The target was a BPM/SPOP BACK domain-containing protein from Nematoda.

Target sequence, possibly a single domain: MCEQALCLNLTNENACETLILADLHSAEQLKHQAIDYINVHANEIMESDGWGCLVRDHPPLLAEVFRALATQQTPPIIMSHPPRKRLKHL

Starting nanobody, numbered sequentially like the target: QVQLQESGGGLVQAGGSLRLSCAASGSINGMYFETWYRQAPGKQREWVATMSRGGVMLYASSVEGRFTLSRDNAKNTVYLQMNSLKPEDTAVYYCNLKLRRGDYWGQGTQVTVSS

All structures and binding effects here, however plausible, were computed rather than measured.

The first variant carried F33L in CDR1 with M57F and Y59F in CDR2; predicted affinity decreased relative to the starting design, which remained the incumbent. Neither design settled reliably on the target, so contacts could not explain the effect of these changes in hydrophobic shape.

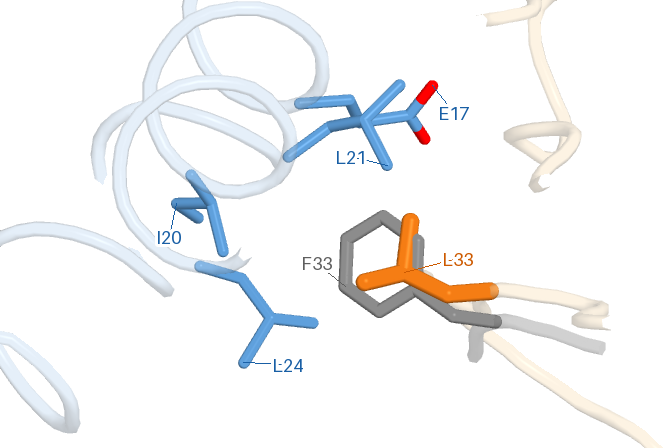
Binder F33L beside target E17, I20, L21 and L24, with the old side chain gray, the new one orange and the target's residues blue. Dashes in these pictures mark polar contacts in a single prediction; only those that persist from model to model count as bonds in the text.

E34Q, in CDR1, was a predicted loss for binding. It removed a negative charge with little change in size, but placement was uncertain both before and after, leaving the cause unknown.

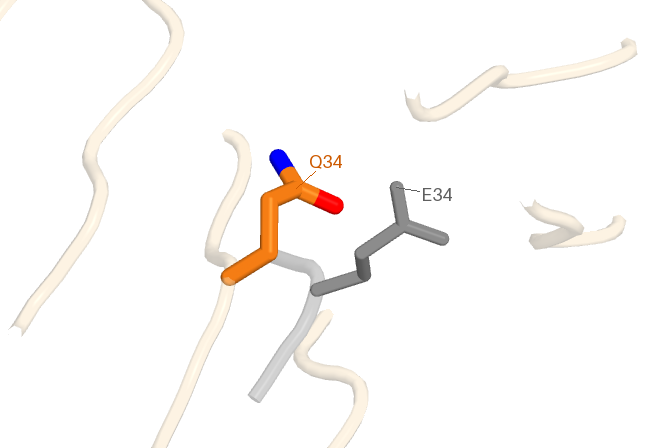
Binder E34Q, with no target residue near enough to draw.

R100G, in CDR3, likely favored complex formation in the model and became the incumbent. The nanobody now took up a defined position, with G100 just grazing target D57. Removing the long, charged side chain may have relieved crowding or let the loop bend more freely.

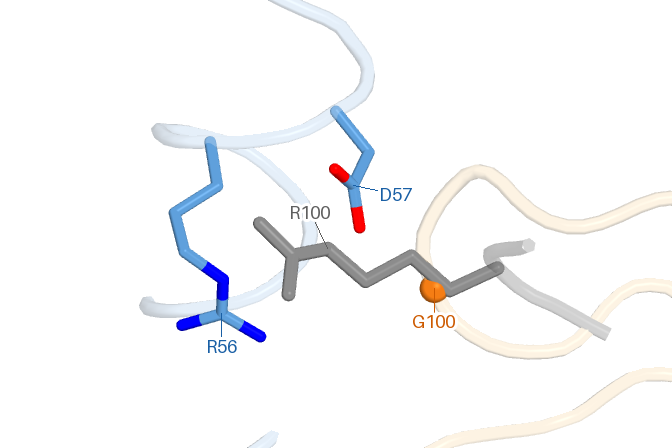
Binder R100G near target R56 and D57.

With G100K in place, predicted binding was far weaker than for the incumbent. The light touch on target D57 gave way to an uncertain docking. Lysine and arginine both fared worse than glycine, suggesting that the need for room or flexibility outweighed any attraction to that aspartate.

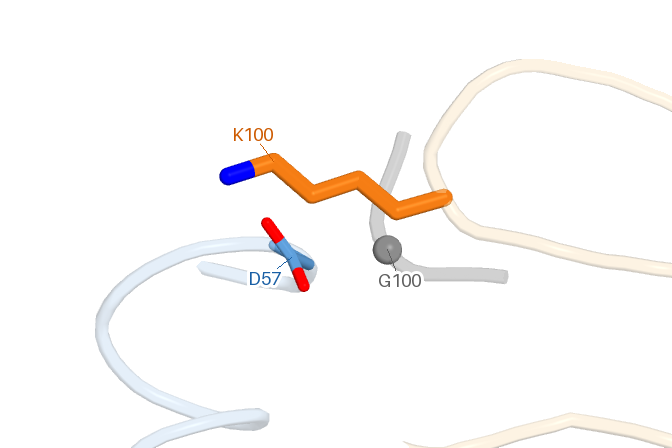
Binder G100K near target D57.

Binding was next modelled for the CDR2 variant T50D, S52G and R53Q, and the result was a loss relative to the incumbent. Binder T50 had rested against target L21 and hydrogen-bonded to H25, while S52 had contacted and hydrogen-bonded to target E17; R53 had no lasting partner. The variant could not be placed reliably. A charge beside leucine or the missing serine hydroxyl could have been responsible, but the replacements were not separated.

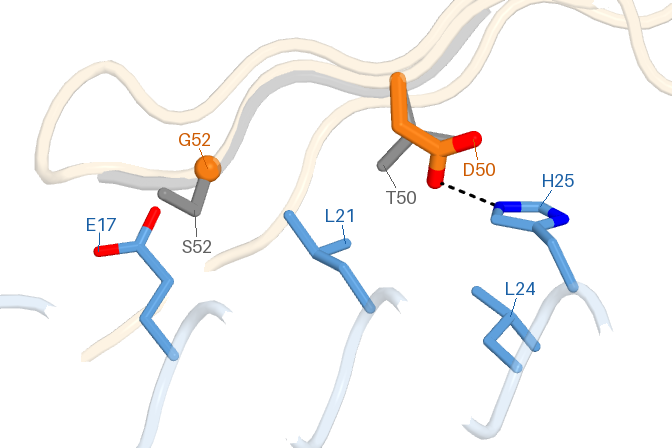
Binder T50D and S52G with target E17, L21, L24 and H25.

Another variant combined F33H, T50Q and Y59V; predicted affinity fell far below the incumbent's. Binder F33 had lain against target E17 and I20, and T50 against L21 and H25, whereas Y59 had no persistent contact. No dependable binding mode remained. A more polar ring at 33 and a longer side chain at 50 may each have suited this partly hydrophobic surface poorly.

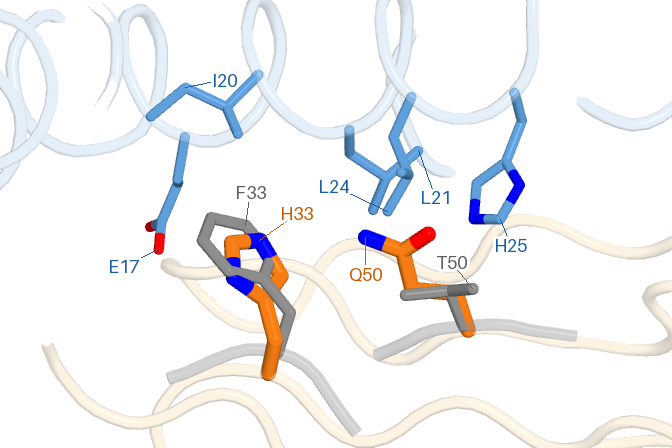
Binder F33H and T50Q, overlaid on the earlier design's pose, with target E17, I20, L21, L24 and H25.

R53K, in CDR2, was computed to be roughly binding-neutral and was not kept. Neither side chain held on to the target, consistent with one flexible positive residue standing in for another.

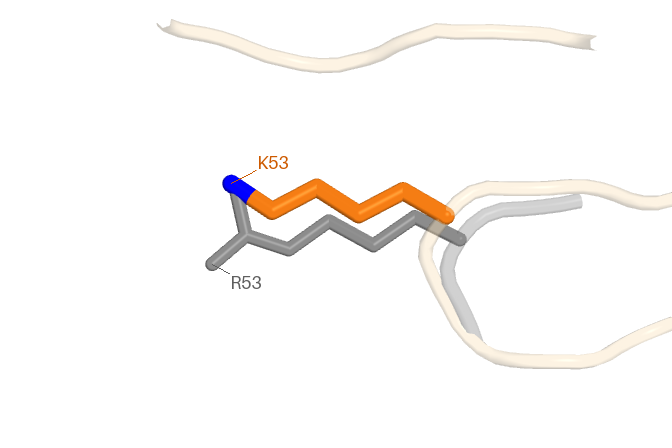
Binder R53K, with no target residue within drawing range.

M57I, also in CDR2, likely left complex formation about unaffected in the model, and the incumbent stayed. Methionine had made no consistent contact, and the branched isoleucine only brushed target L21. Elsewhere, binder E64 lost its packing against target Q4, with no evident net cost.

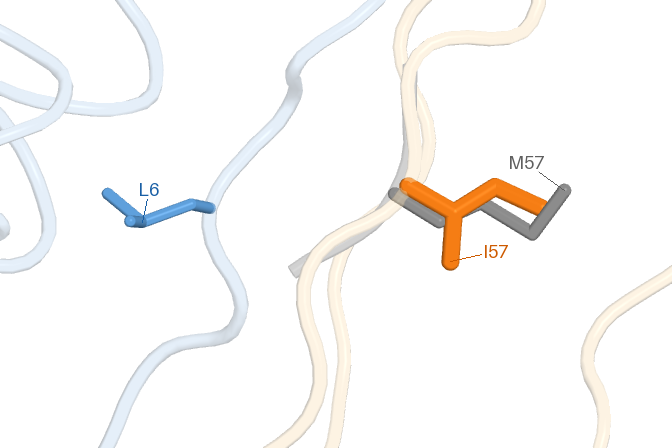
Binder M57I near target L6.

With S52Y in CDR2, predicted binding was much weaker than for the incumbent. Serine had fitted against target E17 and hydrogen-bonded to it, but the tyrosine variant found no reliable position. Tyrosine retained a hydroxyl, yet its large ring probably carried that group too far out and crowded the site.

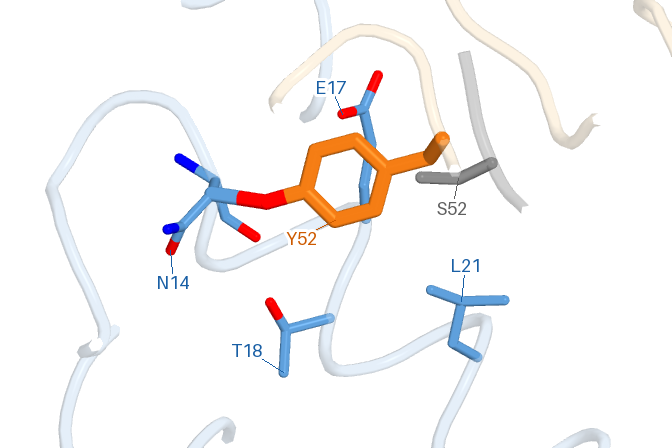
Binder S52Y among target N14, E17, T18 and L21.

Binding was then computed for M31Y in CDR1, and the result was a large loss relative to the incumbent. Methionine had nestled against target E17 and C53, whereas the variant's placement was unresolved. A rigid ring may have been unable to follow a surface that the flexible chain could.

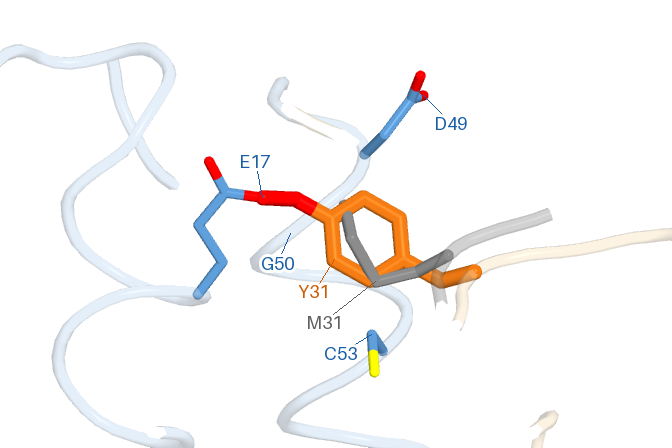
Binder M31Y beside target E17, D49, G50 and C53.

The next variant brought together F33M, G54R and K98W, one in each CDR; predicted affinity decreased sharply relative to the incumbent. Binder F33 had packed against target E17 and I20, the G54 backbone had hydrogen-bonded to E17, and K98 had leaned on target L24. The variant had no trustworthy docking. Losing the ring at 33, or adding bulk at 54 or 98, could each have disturbed the fit.

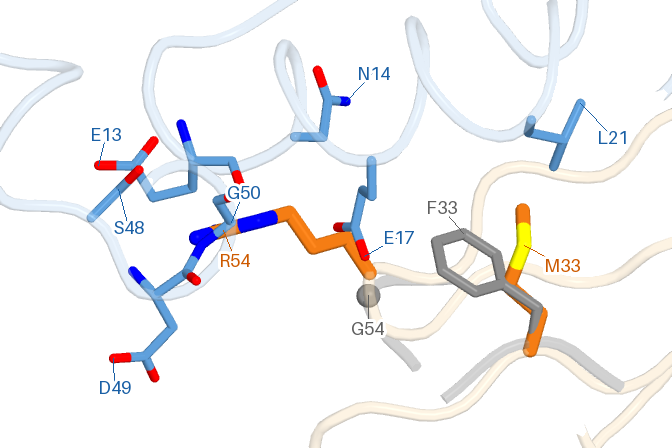
Binder F33M and G54R, superimposed on the earlier design's pose, with target E13, N14, E17, L21, S48, D49 and G50.

F33W with Y59N and G100K was a large predicted loss for binding. Binder F33 had met target E17 and I20 and G100 had grazed D57, while Y59 had no stable partner; afterwards the arrangement was uncertain. Since G100K had been very costly alone, this variant said little about the larger ring at 33 or the asparagine at 59.

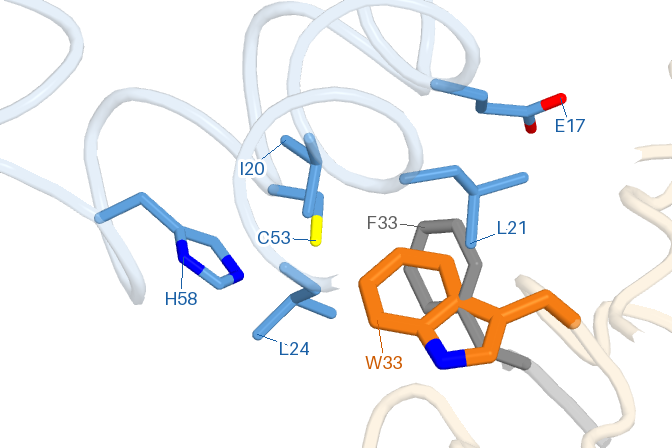
Binder F33W with target E17, I20, L21, L24, C53 and H58.

K98L, in CDR3, likely favored complex formation according to the model, and joined R100G in the incumbent. Both side chains packed against target L24, but leucine presumably made a better hydrophobic partner without bringing a charge along. Binder R101 also came to rest against target D57.

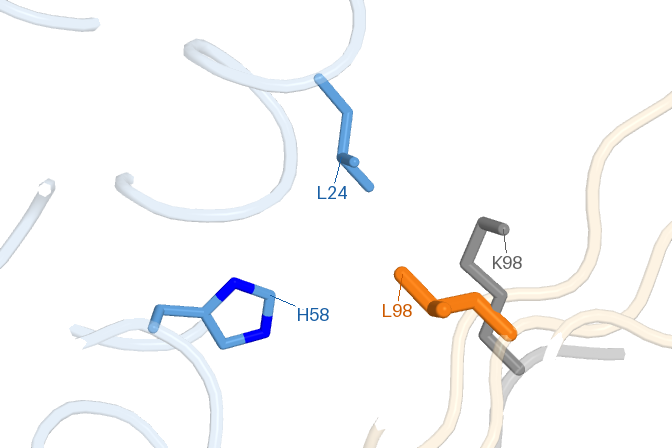
Binder K98L beside target L24 and H58.

With V56I and M57I in CDR2 and G102R in CDR3, predicted binding was stronger than for the incumbent, and all three were carried forward. Binder V56 had contacted target N14, E17, T18 and L21, whereas I56 kept only N14 and L21. Position 57 skimmed target L6 and L21 both before and after, and 102 had no lasting contact either way. Binder R53 gained a salt bridge to target D49, suggesting a small shift of CDR2, but no single replacement could be credited.

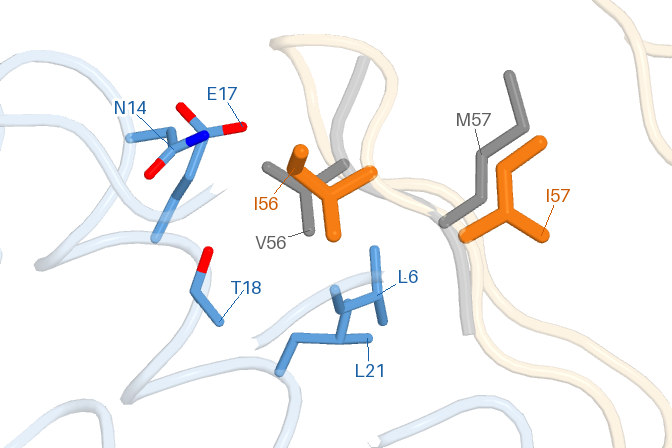
Binder V56I and M57I with target L6, N14, E17, T18 and L21.

Binding was modelled for R53K on this new background, and the result was near parity with the incumbent, which was retained. Arginine's salt bridge to target D49 disappeared, and lysine made only a glancing contact with target E17. That bridge therefore seemed to contribute little.

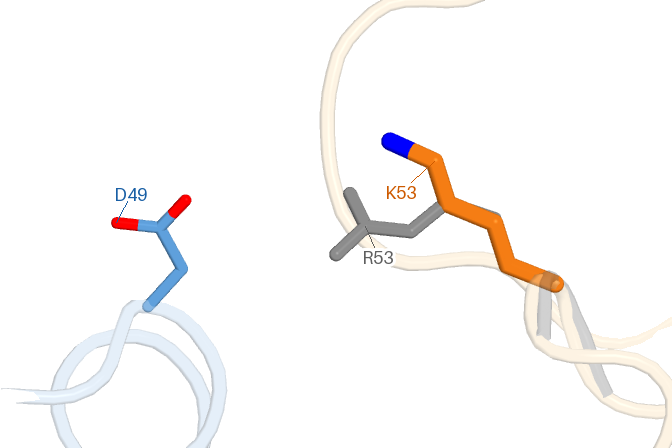
Binder R53K near target D49.

A further variant carried F33Y, G54S and I56V; predicted affinity decreased greatly relative to the incumbent. Binder F33 had packed against target E17, I20, L21 and L24, while Y33 hydrogen-bonded to the E17 backbone and packed only on E17 and I20. Binder S54 kept the backbone hydrogen bond to E17 and added another, and V56 still met target N14 and L21. The salt bridge from binder R53 to target D49 was lost. The new hydrogen bonds may not have repaid the lost leucine packing and the cost of burying hydroxyls, though no replacement was isolated.

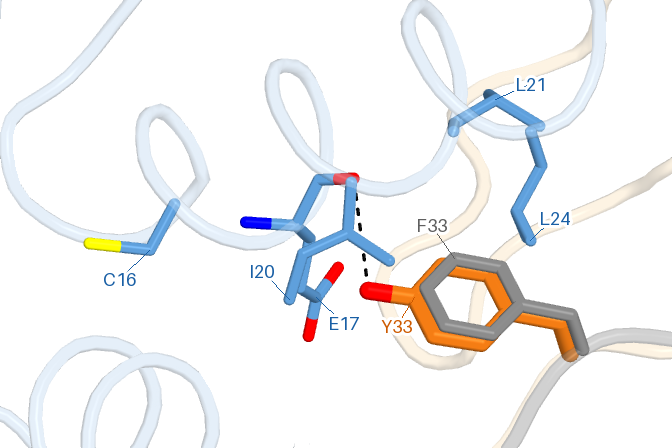
Binder F33Y with target C16, E17, I20, L21 and L24.

The best design overall carried V56I, M57I, K98L, R100G and G102R. Its predicted binding was far better than that of the starting design, with moderate confidence in the modelled interface.

Final sequence: QVQLQESGGGLVQAGGSLRLSCAASGSINGMYFETWYRQAPGKQREWVATMSRGGIILYASSVEGRFTLSRDNAKNTVYLQMNSLKPEDTAVYYCNLLLGRRDYWGQGTQVTVSS

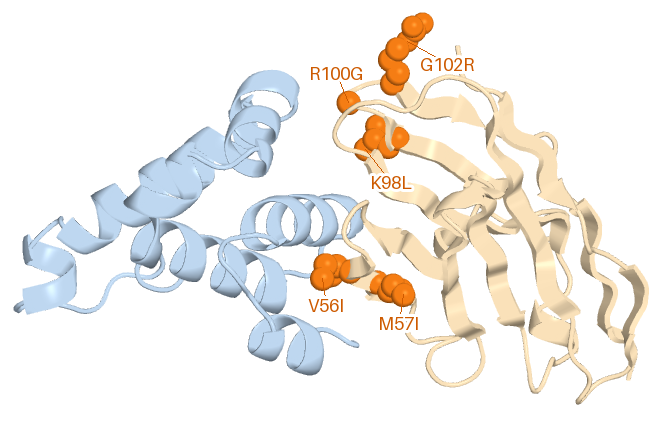
The final complex, with the target pale blue, the binder pale orange and the side chains that differ from the start as orange spheres.

Overall, the predictions favored hydrophobic cover for the target's helical surface around I20, L21 and L24, supplied by binder F33, I56, L58 and L98. Leucine was preferred to lysine at 98. Every variant replacing F33 fared worse, although each carried other replacements too.

Around target E17, the predictions favored a flexible methionine at binder 31, also reaching target C53, and small hydrogen-bonding residues in S52 and G54, the latter using its backbone. Target H25 was held by packing and hydrogen bonds from binder T50 and framework W47. Near target D57, glycine was preferred at binder 100, with R101 providing the packing. The roles of binder W47, L58 and R101 rested on modelled contacts alone, and position 53 accepted either arginine or lysine.

The predictions argued against tyrosine at binder 31 or 52 and long positive side chains at 100. More tentatively, they argued against removing the charge at binder 34, lengthening or charging 50, and trading hydrophobic packing for extra hydrogen bonds.